Single and paired substitutions in a nanobody directed at a TfoX C-terminal domain-containing protein

The target is a TfoX C-terminal domain-containing protein from Planctomycetota, with the sequence: MPDDCTPIAQLRNLGVACERDLNAVQIYTLGDIKELGIEKTFEVLMLGRIARGARHRNGGGTTFNAVYLYALYGAVHDIDWRAIPDVKKSRFKELTARMRKEHGS

The starting nanobody, numbered sequentially like the target rather than by an antibody scheme, is: QVKLQESGGGLVQPGESLTLSCAVSVRILWLNSVGWYRQAPGKQREMVASITAIGITTYLDSVKGRFTVSRDNTKNTVKLQMNSLKPEDTAIYYCNAKDRLEGIDYDYWGQGTQVTVSS

The predicted pose of the binder on its target:
């Protein structure tokens, strides 16, 4: 299990591109993700990308994509994102659908 | 808890400028919005200016073109530049932050700073 000081790119499921996006919103470590919680981290990540000009067409897989929530959940629990529990995947899909509606994507 | 501390209020003449500043105890990029409200004696508190996480600004109609809200995400400060001040701008100005956590909306308020424009 990685410790709370572990940088983003060293966590399971997350790489240097995700680290760059998270660092741009001042999320640097596993400890920061745990402090914020997975769902808030995802929201801050997505809104930060939009703020930096990552405009996406409606129906694209890049805005509020549930796979990012799978990846974050797995990074916190040290589980491959493809192997997270199905009940979590279903909840995350519902959450991302609500966030897309709330933020007009 | 998000803590907000305003500064920069004071007494000025009509037509002069002031800059209000608000120190925010958390990373501003983690909040849904930050901004400024004001309350004059005998009146309801009203939104003056806000800036969302994605940078969208909104202003009270009577201050458009005179007031500018900005943020410094590195210093965790929110500023209100107030130009061409009028006596009707006299109020207590409050820094405000909004956050949504698990579907619940949270509002955080500073203690306020007095702005007085002499008549």
């Amino acid at each position: 299990m990685p410790d709370d000081c572990t940088p983003i790119a060293q966590l399971r499921n997350l790489g240097v591109a995700c680290e760059r996006d998270l660092n741009a919103v001042q999320i640097y470590t596993l400890g920061d993700i745990k402090e914020l919680g997975i769902e808030k981290t995802f929201e801050v990540l997505m809104l930060g990308r939009i703020a930096r000009g990552a405009r996406h067409r409606n129906g694209g897989g890049t805005t509020f994509n549930a796979v990012y929530l799978y990846a974050l959940y797995g990074a916190v629990h040290d589980i491959d994102w493809r192997a997270i529990p199905d009940v979590k995947k279903s909840r995350f899909k519902e959450l991302t659908a609500r966030m897309r509606k709330e933020h007009g994507s | 808890q998000v803590k907000l501390q305003e500064s920069g209020g004071g007494l000025v003449q009509p037509g002069e400028s002031l800059t209000l500043s608000c120190a925010v105890s958390v990373r501003i990029l983690w909040l849904n919005s930050v901004g400024w409200y004001r309350q004059a004696p005998g009146k309801q508190r009203e939104m003056v200016a806000s800036i969302t996480a994605i940078g969208i600004t909104t202003y009270l109609d009577s201050v458009k073109g005179r007031f500018t809200v900005s943020r410094d995400n590195t210093k965790n400060t929110v500023k209100l530049q107030m130009n061409s001040l009028k006596p009707e701008d006299t109020a207590i100005y409050y820094c405000n932050a909004k956050d949504r956590l698990e579907g619940i909306d949270y509002d955080y308020w500073g203690q306020g700073t007095q702005v007085t424009v002499s008549s």

All structures and binding changes described here are computed predictions, not laboratory measurements.

The first variant combines I56→R in the binder's CDR2 with I104→G in CDR3. Neither isoleucine holds a steady contact with the target. The pair likely makes the nanobody a looser binder than the starting design, which remains the incumbent. The variant cannot be placed on the target with confidence, and lost contacts do not explain why. An added charge or a more flexible CDR3 could be responsible.

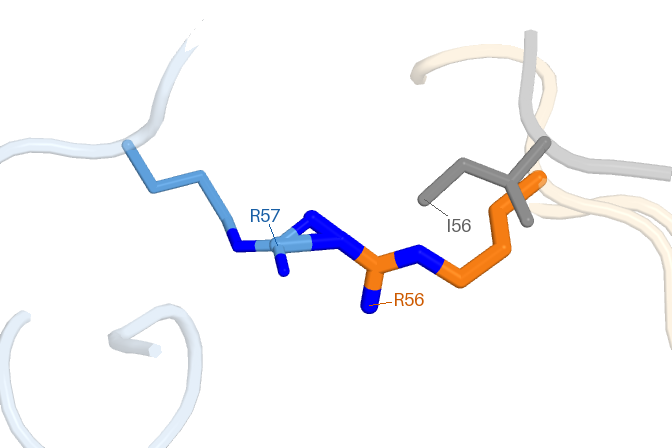
I56→R near target R57, with the old side chain in gray, the new one in orange and the target in blue. These views use one predicted model apiece and draw its polar contacts as dashes; some don't hold up in repeat predictions, and the text doesn't count them.

W30→E replaces a CDR1 tryptophan that hydrogen-bonds to the backbone of target V25 and lies against target I27 and L36. On this prediction, the substitution would make binding weaker. No reliable complex emerges. Glutamate offers neither the broad nonpolar face of the indole ring nor its hydrogen-bond donor, and it would probably bring a charge into a hydrophobic patch.

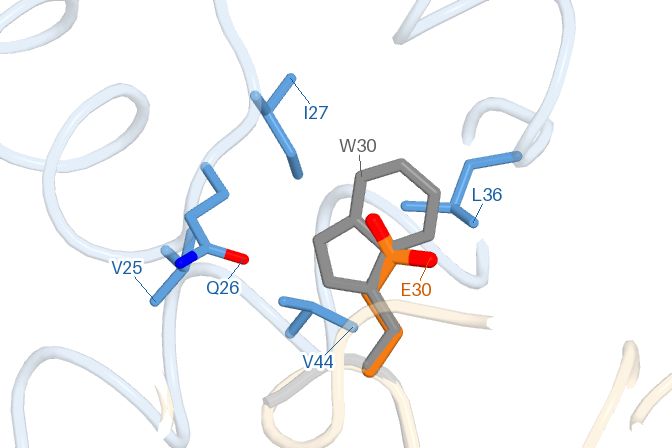
W30→E laid onto the earlier design's pose, with target V25, Q26, I27, L36 and V44.

E102→I alters a glutamate in the binder's CDR3 that has no persistent target partner. The prediction places the variant below the incumbent. Its binding mode is uncertain, and the contacts offer no explanation, although the glutamate may contribute through longer-range electrostatics or loop shape.

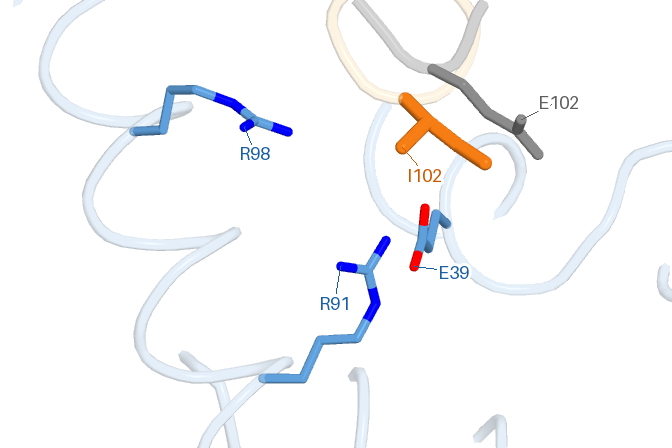
Binder E102→I, with target E39, R91 and R98.

The next variant joins W30→Q to I54→W. Binder W30 engages target V25, I27 and L36, while I54, in CDR2, rests on the helical residues L47, I50 and A51 of the target. The pair is predicted to be affinity-reducing. No dependable pose is found. Glutamine, like glutamate, probably cannot replace the ring's packing, and tryptophan may be too bulky at 54, but the two effects are not separable.

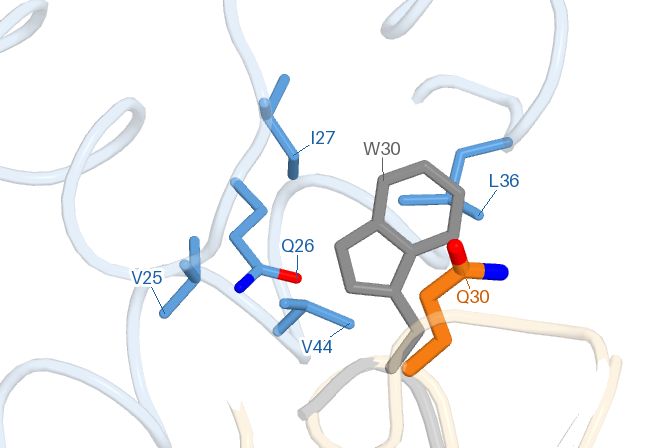
W30→Q laid onto the earlier design's pose, with target V25, Q26, I27, L36 and V44.

L29→F and N32→D both fall in CDR1, where the leucine touches target V25 and the asparagine hydrogen-bonds to target K40. This variant is expected to bind the target worse. Its position on the target is unresolved. Aspartate could in principle pair with the lysine, but any such benefit is not evident alongside the larger side chain at 29.

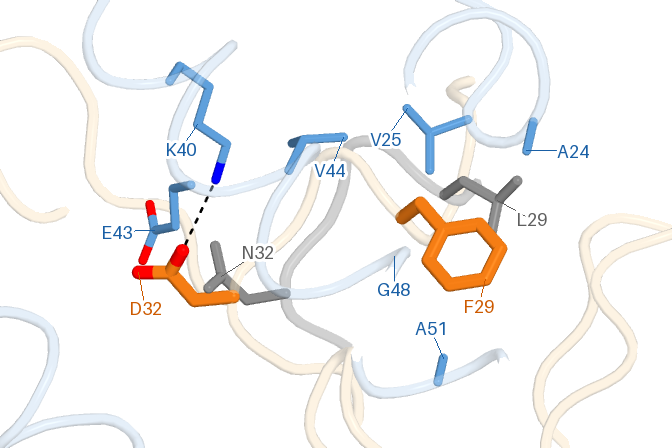
L29→F and N32→D, with target residues including V25, K40 and E43.

L29→F is then made alone, again changing the side chain that meets target V25. The computed outcome is a loss of binding to the target. The complex is again uncertain, so phenylalanine suffices to do harm without N32→D. A rigid ring plausibly needs more room than this site provides.

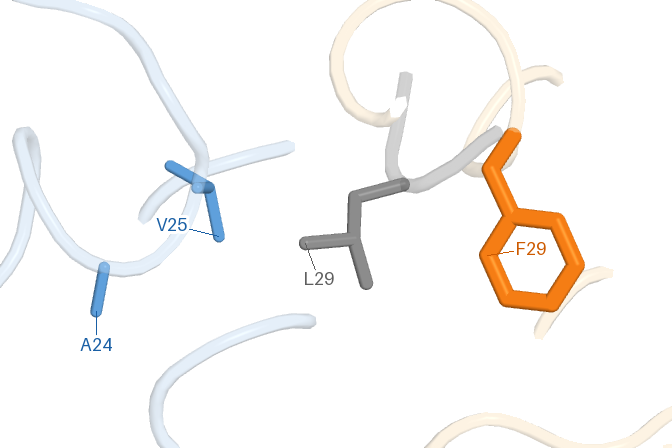
L29→F beside target A24 and V25.

A53→N and I54→S change adjacent CDR2 residues. The alanine only grazes target L47 and A51, whereas the isoleucine sits against L47, I50 and A51. Together the substitutions likely loosen binding relative to the incumbent. No trustworthy arrangement is obtained. Two polar side chains would be a poor match for this nonpolar helical face, and serine would cover less of it.

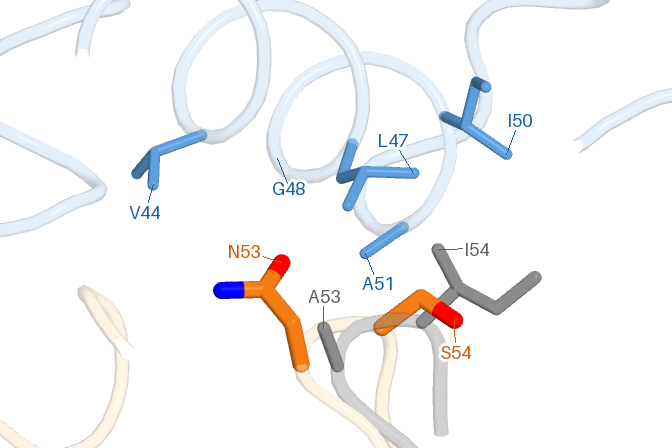
I54→S and A53→N, with target V44, L47, G48, I50 and A51.

R27→F is paired with A53→V. The CDR1 arginine lies along target Q26 and hydrogen-bonds to its backbone, and the alanine lightly touches target L47 and A51. On this prediction, the pair would weaken binding. The model does not settle on a pose. Phenylalanine cannot donate a side-chain hydrogen bond and valine may crowd the helix, so either could account for the result.

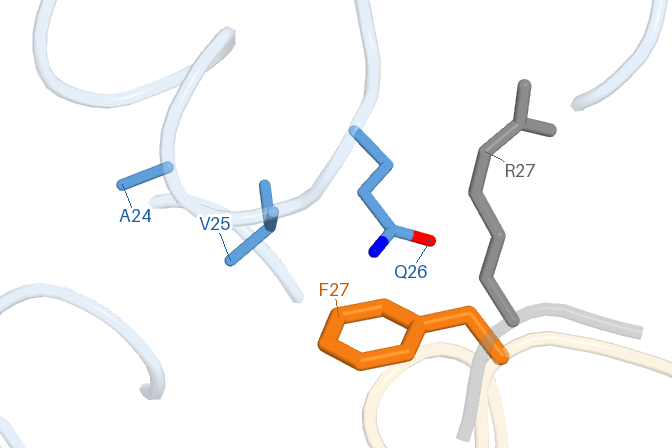
R27→F, with target A24, V25 and Q26.

L29→V is combined with L101→F. The CDR1 leucine contacts target V25, and the CDR3 leucine lies against target K40. The prediction ranks this variant above the incumbent, and both substitutions are carried forward. V29 now touches Q26 as well as V25, F101 keeps the contact with K40, and binder N32 gains a hydrogen bond to target E43. The shorter valine may let CDR1 sit closer, while the ring may cover the lysine's aliphatic stem more fully. Neither substitution can be credited alone.

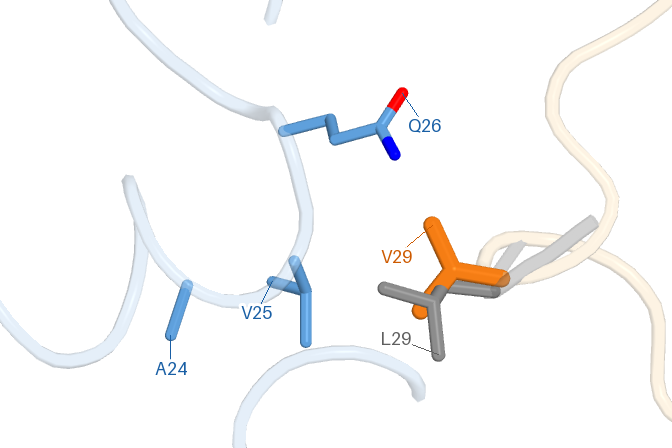
L29→V, with target A24, V25 and Q26.

A53→W enlarges a CDR2 residue that, in the new incumbent, rests on target L47. The substitution is predicted to be strongly affinity-reducing. No credible complex is produced. Alanine already reaches the helix, so an indole probably has nowhere to go, a reading consistent with the earlier variants carrying asparagine or valine here.

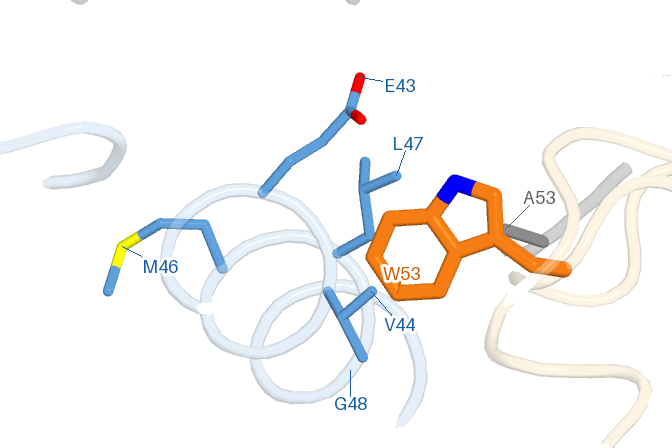
A53→W laid onto the earlier design's pose, with target residues including E43, V44, L47 and G48.

T52→N and T57→I replace two CDR2 threonines, neither in steady contact with the target. The variant is expected to bind the target better, and it becomes the incumbent. The new residues make no lasting contacts either, and the hydrogen bond from binder N32 to target E43 disappears. The contacts therefore do not explain the gain, which may come from the conformation of the loop that presents A53 and I54.

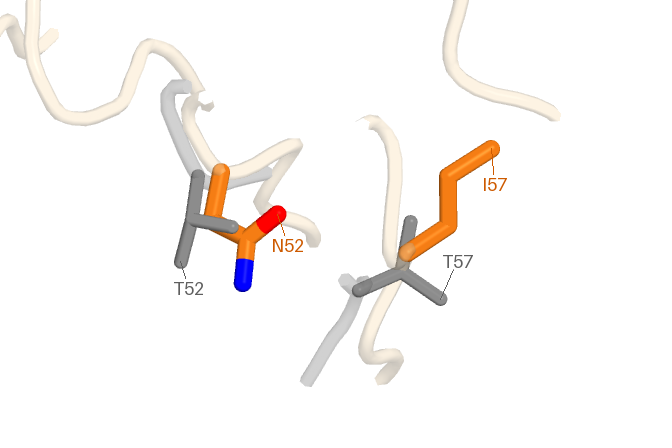
T52→N and T57→I, with no target residue close enough to be drawn.

V29→F changes the CDR1 valine that touches target V25 and Q26. The computed outcome is a large loss of binding. The nanobody no longer has a well-defined placement. Phenylalanine has now fared worse than both leucine and valine, which suggests a site limited to compact aliphatic side chains.

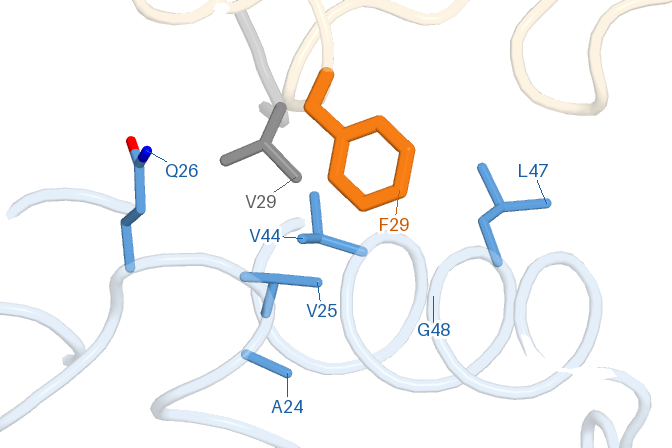
V29→F, with target residues including A24, V25, Q26 and V44.

N32→Y is made together with R100→N. Binder N32 hydrogen-bonds to target K40, while R100, in CDR3, bonds to K40 through its backbone and forms a salt bridge with target E102. The pair likely makes the nanobody a much looser binder than the incumbent. The pose becomes unreliable. Asparagine at 100 cannot form the salt bridge, and tyrosine may be too large at 32, though their shares of the loss are unknown.

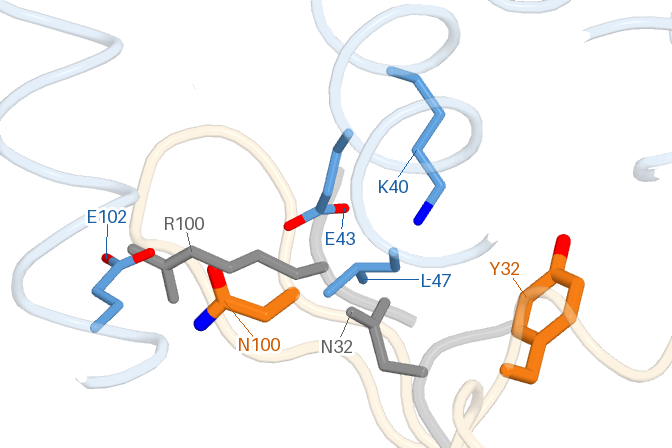
R100→N and N32→Y laid onto the earlier design's pose, with target K40, E43, L47 and E102.

R100→E, on its own, reverses the charge of the residue that pairs with target E102 and makes the backbone hydrogen bond to target K40. On this prediction, it would make binding far weaker. No convincing pose remains. A backbone bond does not in principle require arginine, so the likelier cause is the side chain, which exchanges attraction to target E102 for repulsion.

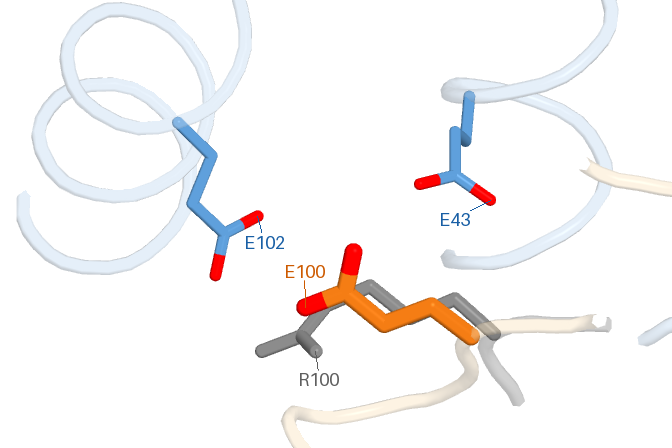
R100→E laid onto the earlier design's pose, with target E43 and E102.

D99→N neutralizes a CDR3 aspartate that forms a salt bridge with target K40. The prediction places the variant above the incumbent, and the substitution is retained. N99 still engages K40, now through a neutral hydrogen bond, and binder N32 regains its bond to target E43. The lysine is surrounded by glutamates of the target, among them E39 and E43, so an amide may preserve the useful contact without bringing another negative charge to an acidic neighborhood.

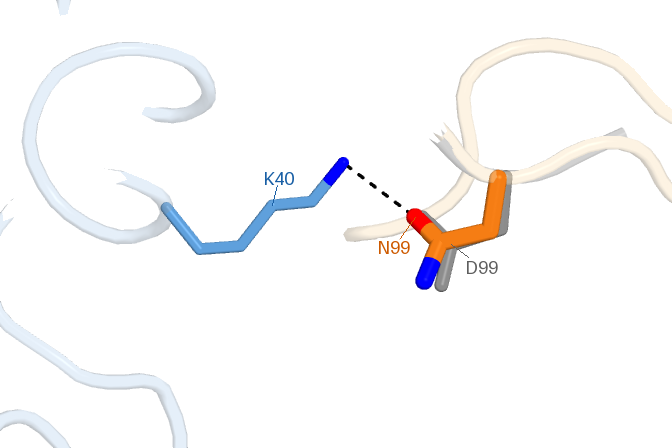
D99→N beside target K40.

N32→L is coupled with I54→Q. In the incumbent, the asparagine hydrogen-bonds to target K40 and E43, and the isoleucine covers target L47, I50 and A51. The combination is predicted to be strongly affinity-reducing. L32 merely leans on E43, with both hydrogen bonds gone. Q54 keeps L47 and I50 and bonds to the backbone of target H103, but loses A51. The variant seems to put a nonpolar group at a charged site and a polar group at a nonpolar one, and the new bond does not compensate.

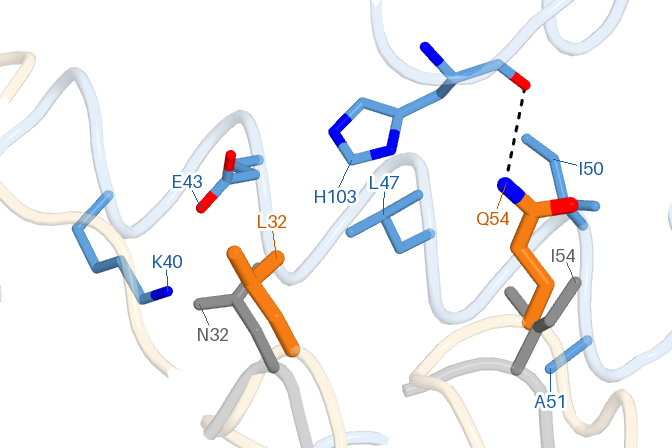
I54→Q and N32→L, with target K40, E43, L47, I50, A51 and H103.

I54→D and R100→G replace, respectively, the residue on the target's L47, I50 and A51 patch and the residue that engages target K40 and E102. This variant is expected to bind the target much worse. Its binding geometry cannot be established. Aspartate would place a charge against hydrophobic residues, and glycine removes the salt bridge while probably loosening CDR3. Either could be sufficient.

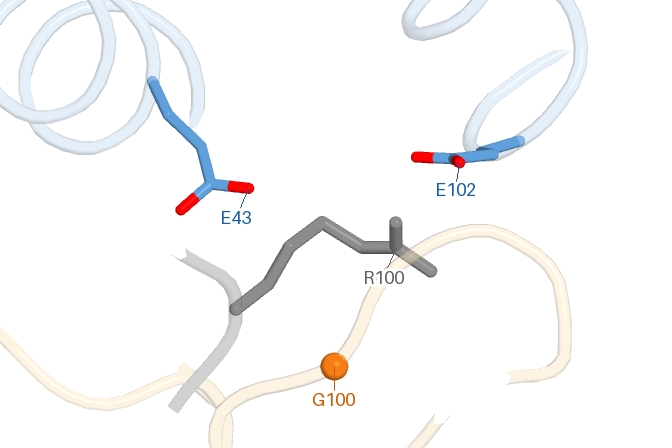
R100→G laid onto the earlier design's pose, with target E43 and E102.

R27→L is combined with F101→L, a return to the starting residue. Binder R27 lies along target Q26, bonds to its backbone and by now also forms a salt bridge with target D32, while F101 rests on target K40. The computed outcome is a large loss of binding. Both leucines maintain the nonpolar contacts, but the arginine's polar interactions vanish. Target Q26 also loses its contact with binder V29 and its hydrogen bond with the backbone of framework residue N73. This pattern suggests that R27 secures that edge of the interface, although the reversion at 101 may contribute.

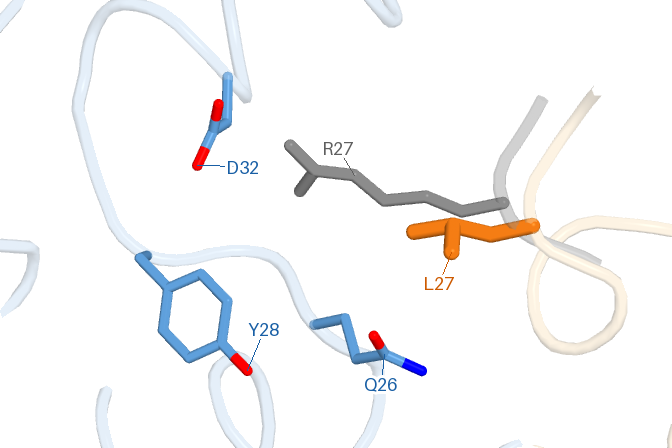
R27→L, with target Q26, Y28 and D32.

V29→F is paired with D105→E. The valine touches target V25 and Q26, whereas the CDR3 aspartate has no steady target contact. The pair likely makes the nanobody a far looser binder than the incumbent. The complex is poorly determined, as with every phenylalanine at 29. The ring is probably explanation enough, and little can be concluded about D105→E.

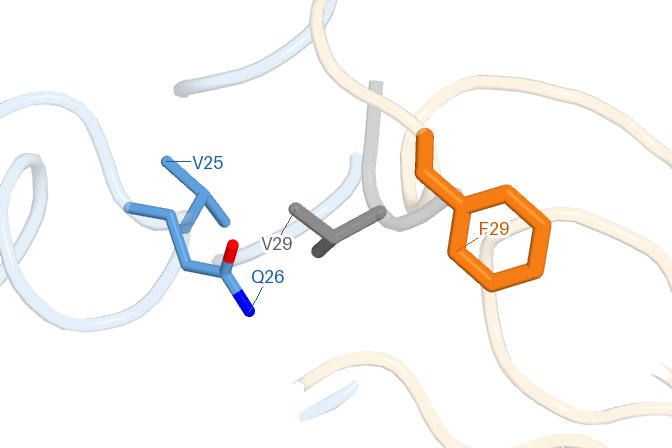
V29→F laid onto the earlier design's pose, with target V25 and Q26.

The best design overall carries L29→V, T52→N, T57→I, D99→N and L101→F. It is predicted to bind far better than the starting nanobody, and its interface is modelled with confidence. Its sequence is: QVKLQESGGGLVQPGESLTLSCAVSVRIVWLNSVGWYRQAPGKQREMVASINAIGIITYLDSVKGRFTVSRDNTKNTVKLQMNSLKPEDTAIYYCNAKNRFEGIDYDYWGQGTQVTVSS

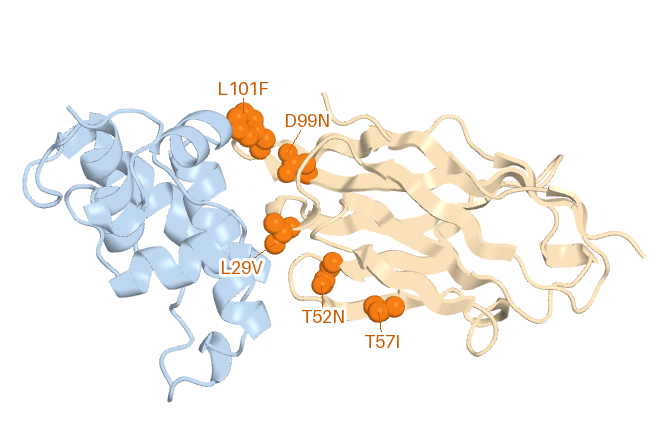
The final complex, with the target in pale blue, the binder in pale orange and the side chains that differ from the start as orange spheres.

The predictions favor a binder that covers two nonpolar areas of the target and satisfies the charged residues beside them. At the first area, formed by target V25, I27, L36 and V44, they favor tryptophan at binder position 30 and a compact aliphatic residue at 29, with valine in the best design. Arginine at 27 extends this contact to target Q26 and D32, with support from the backbone of binder N73. At the second area, target L47, I50 and A51, they favor a small residue at 53 and isoleucine at 54. Target K40 is best met by neutral amides at 32 and 99 and a hydrophobic side chain at 101, while arginine at 100 pairs with target E102. The support is most direct at positions 29, 30, 53, 99 and 100, each of which was changed alone. Preferences at 27, 32, 54 and 101, and the benefit of N52 and I57, rest on paired substitutions.

The predictions disfavor phenylalanine at 29, bulk at 53, polar replacements at 30 or 54, the loss of either arginine at 27 or 100, and negative charge at 99 or 100. They also caution against treating residues without steady contacts as free to change, since isoleucine at binder position 102 and the paired substitutions at 56 and 104 each lower the predicted binding.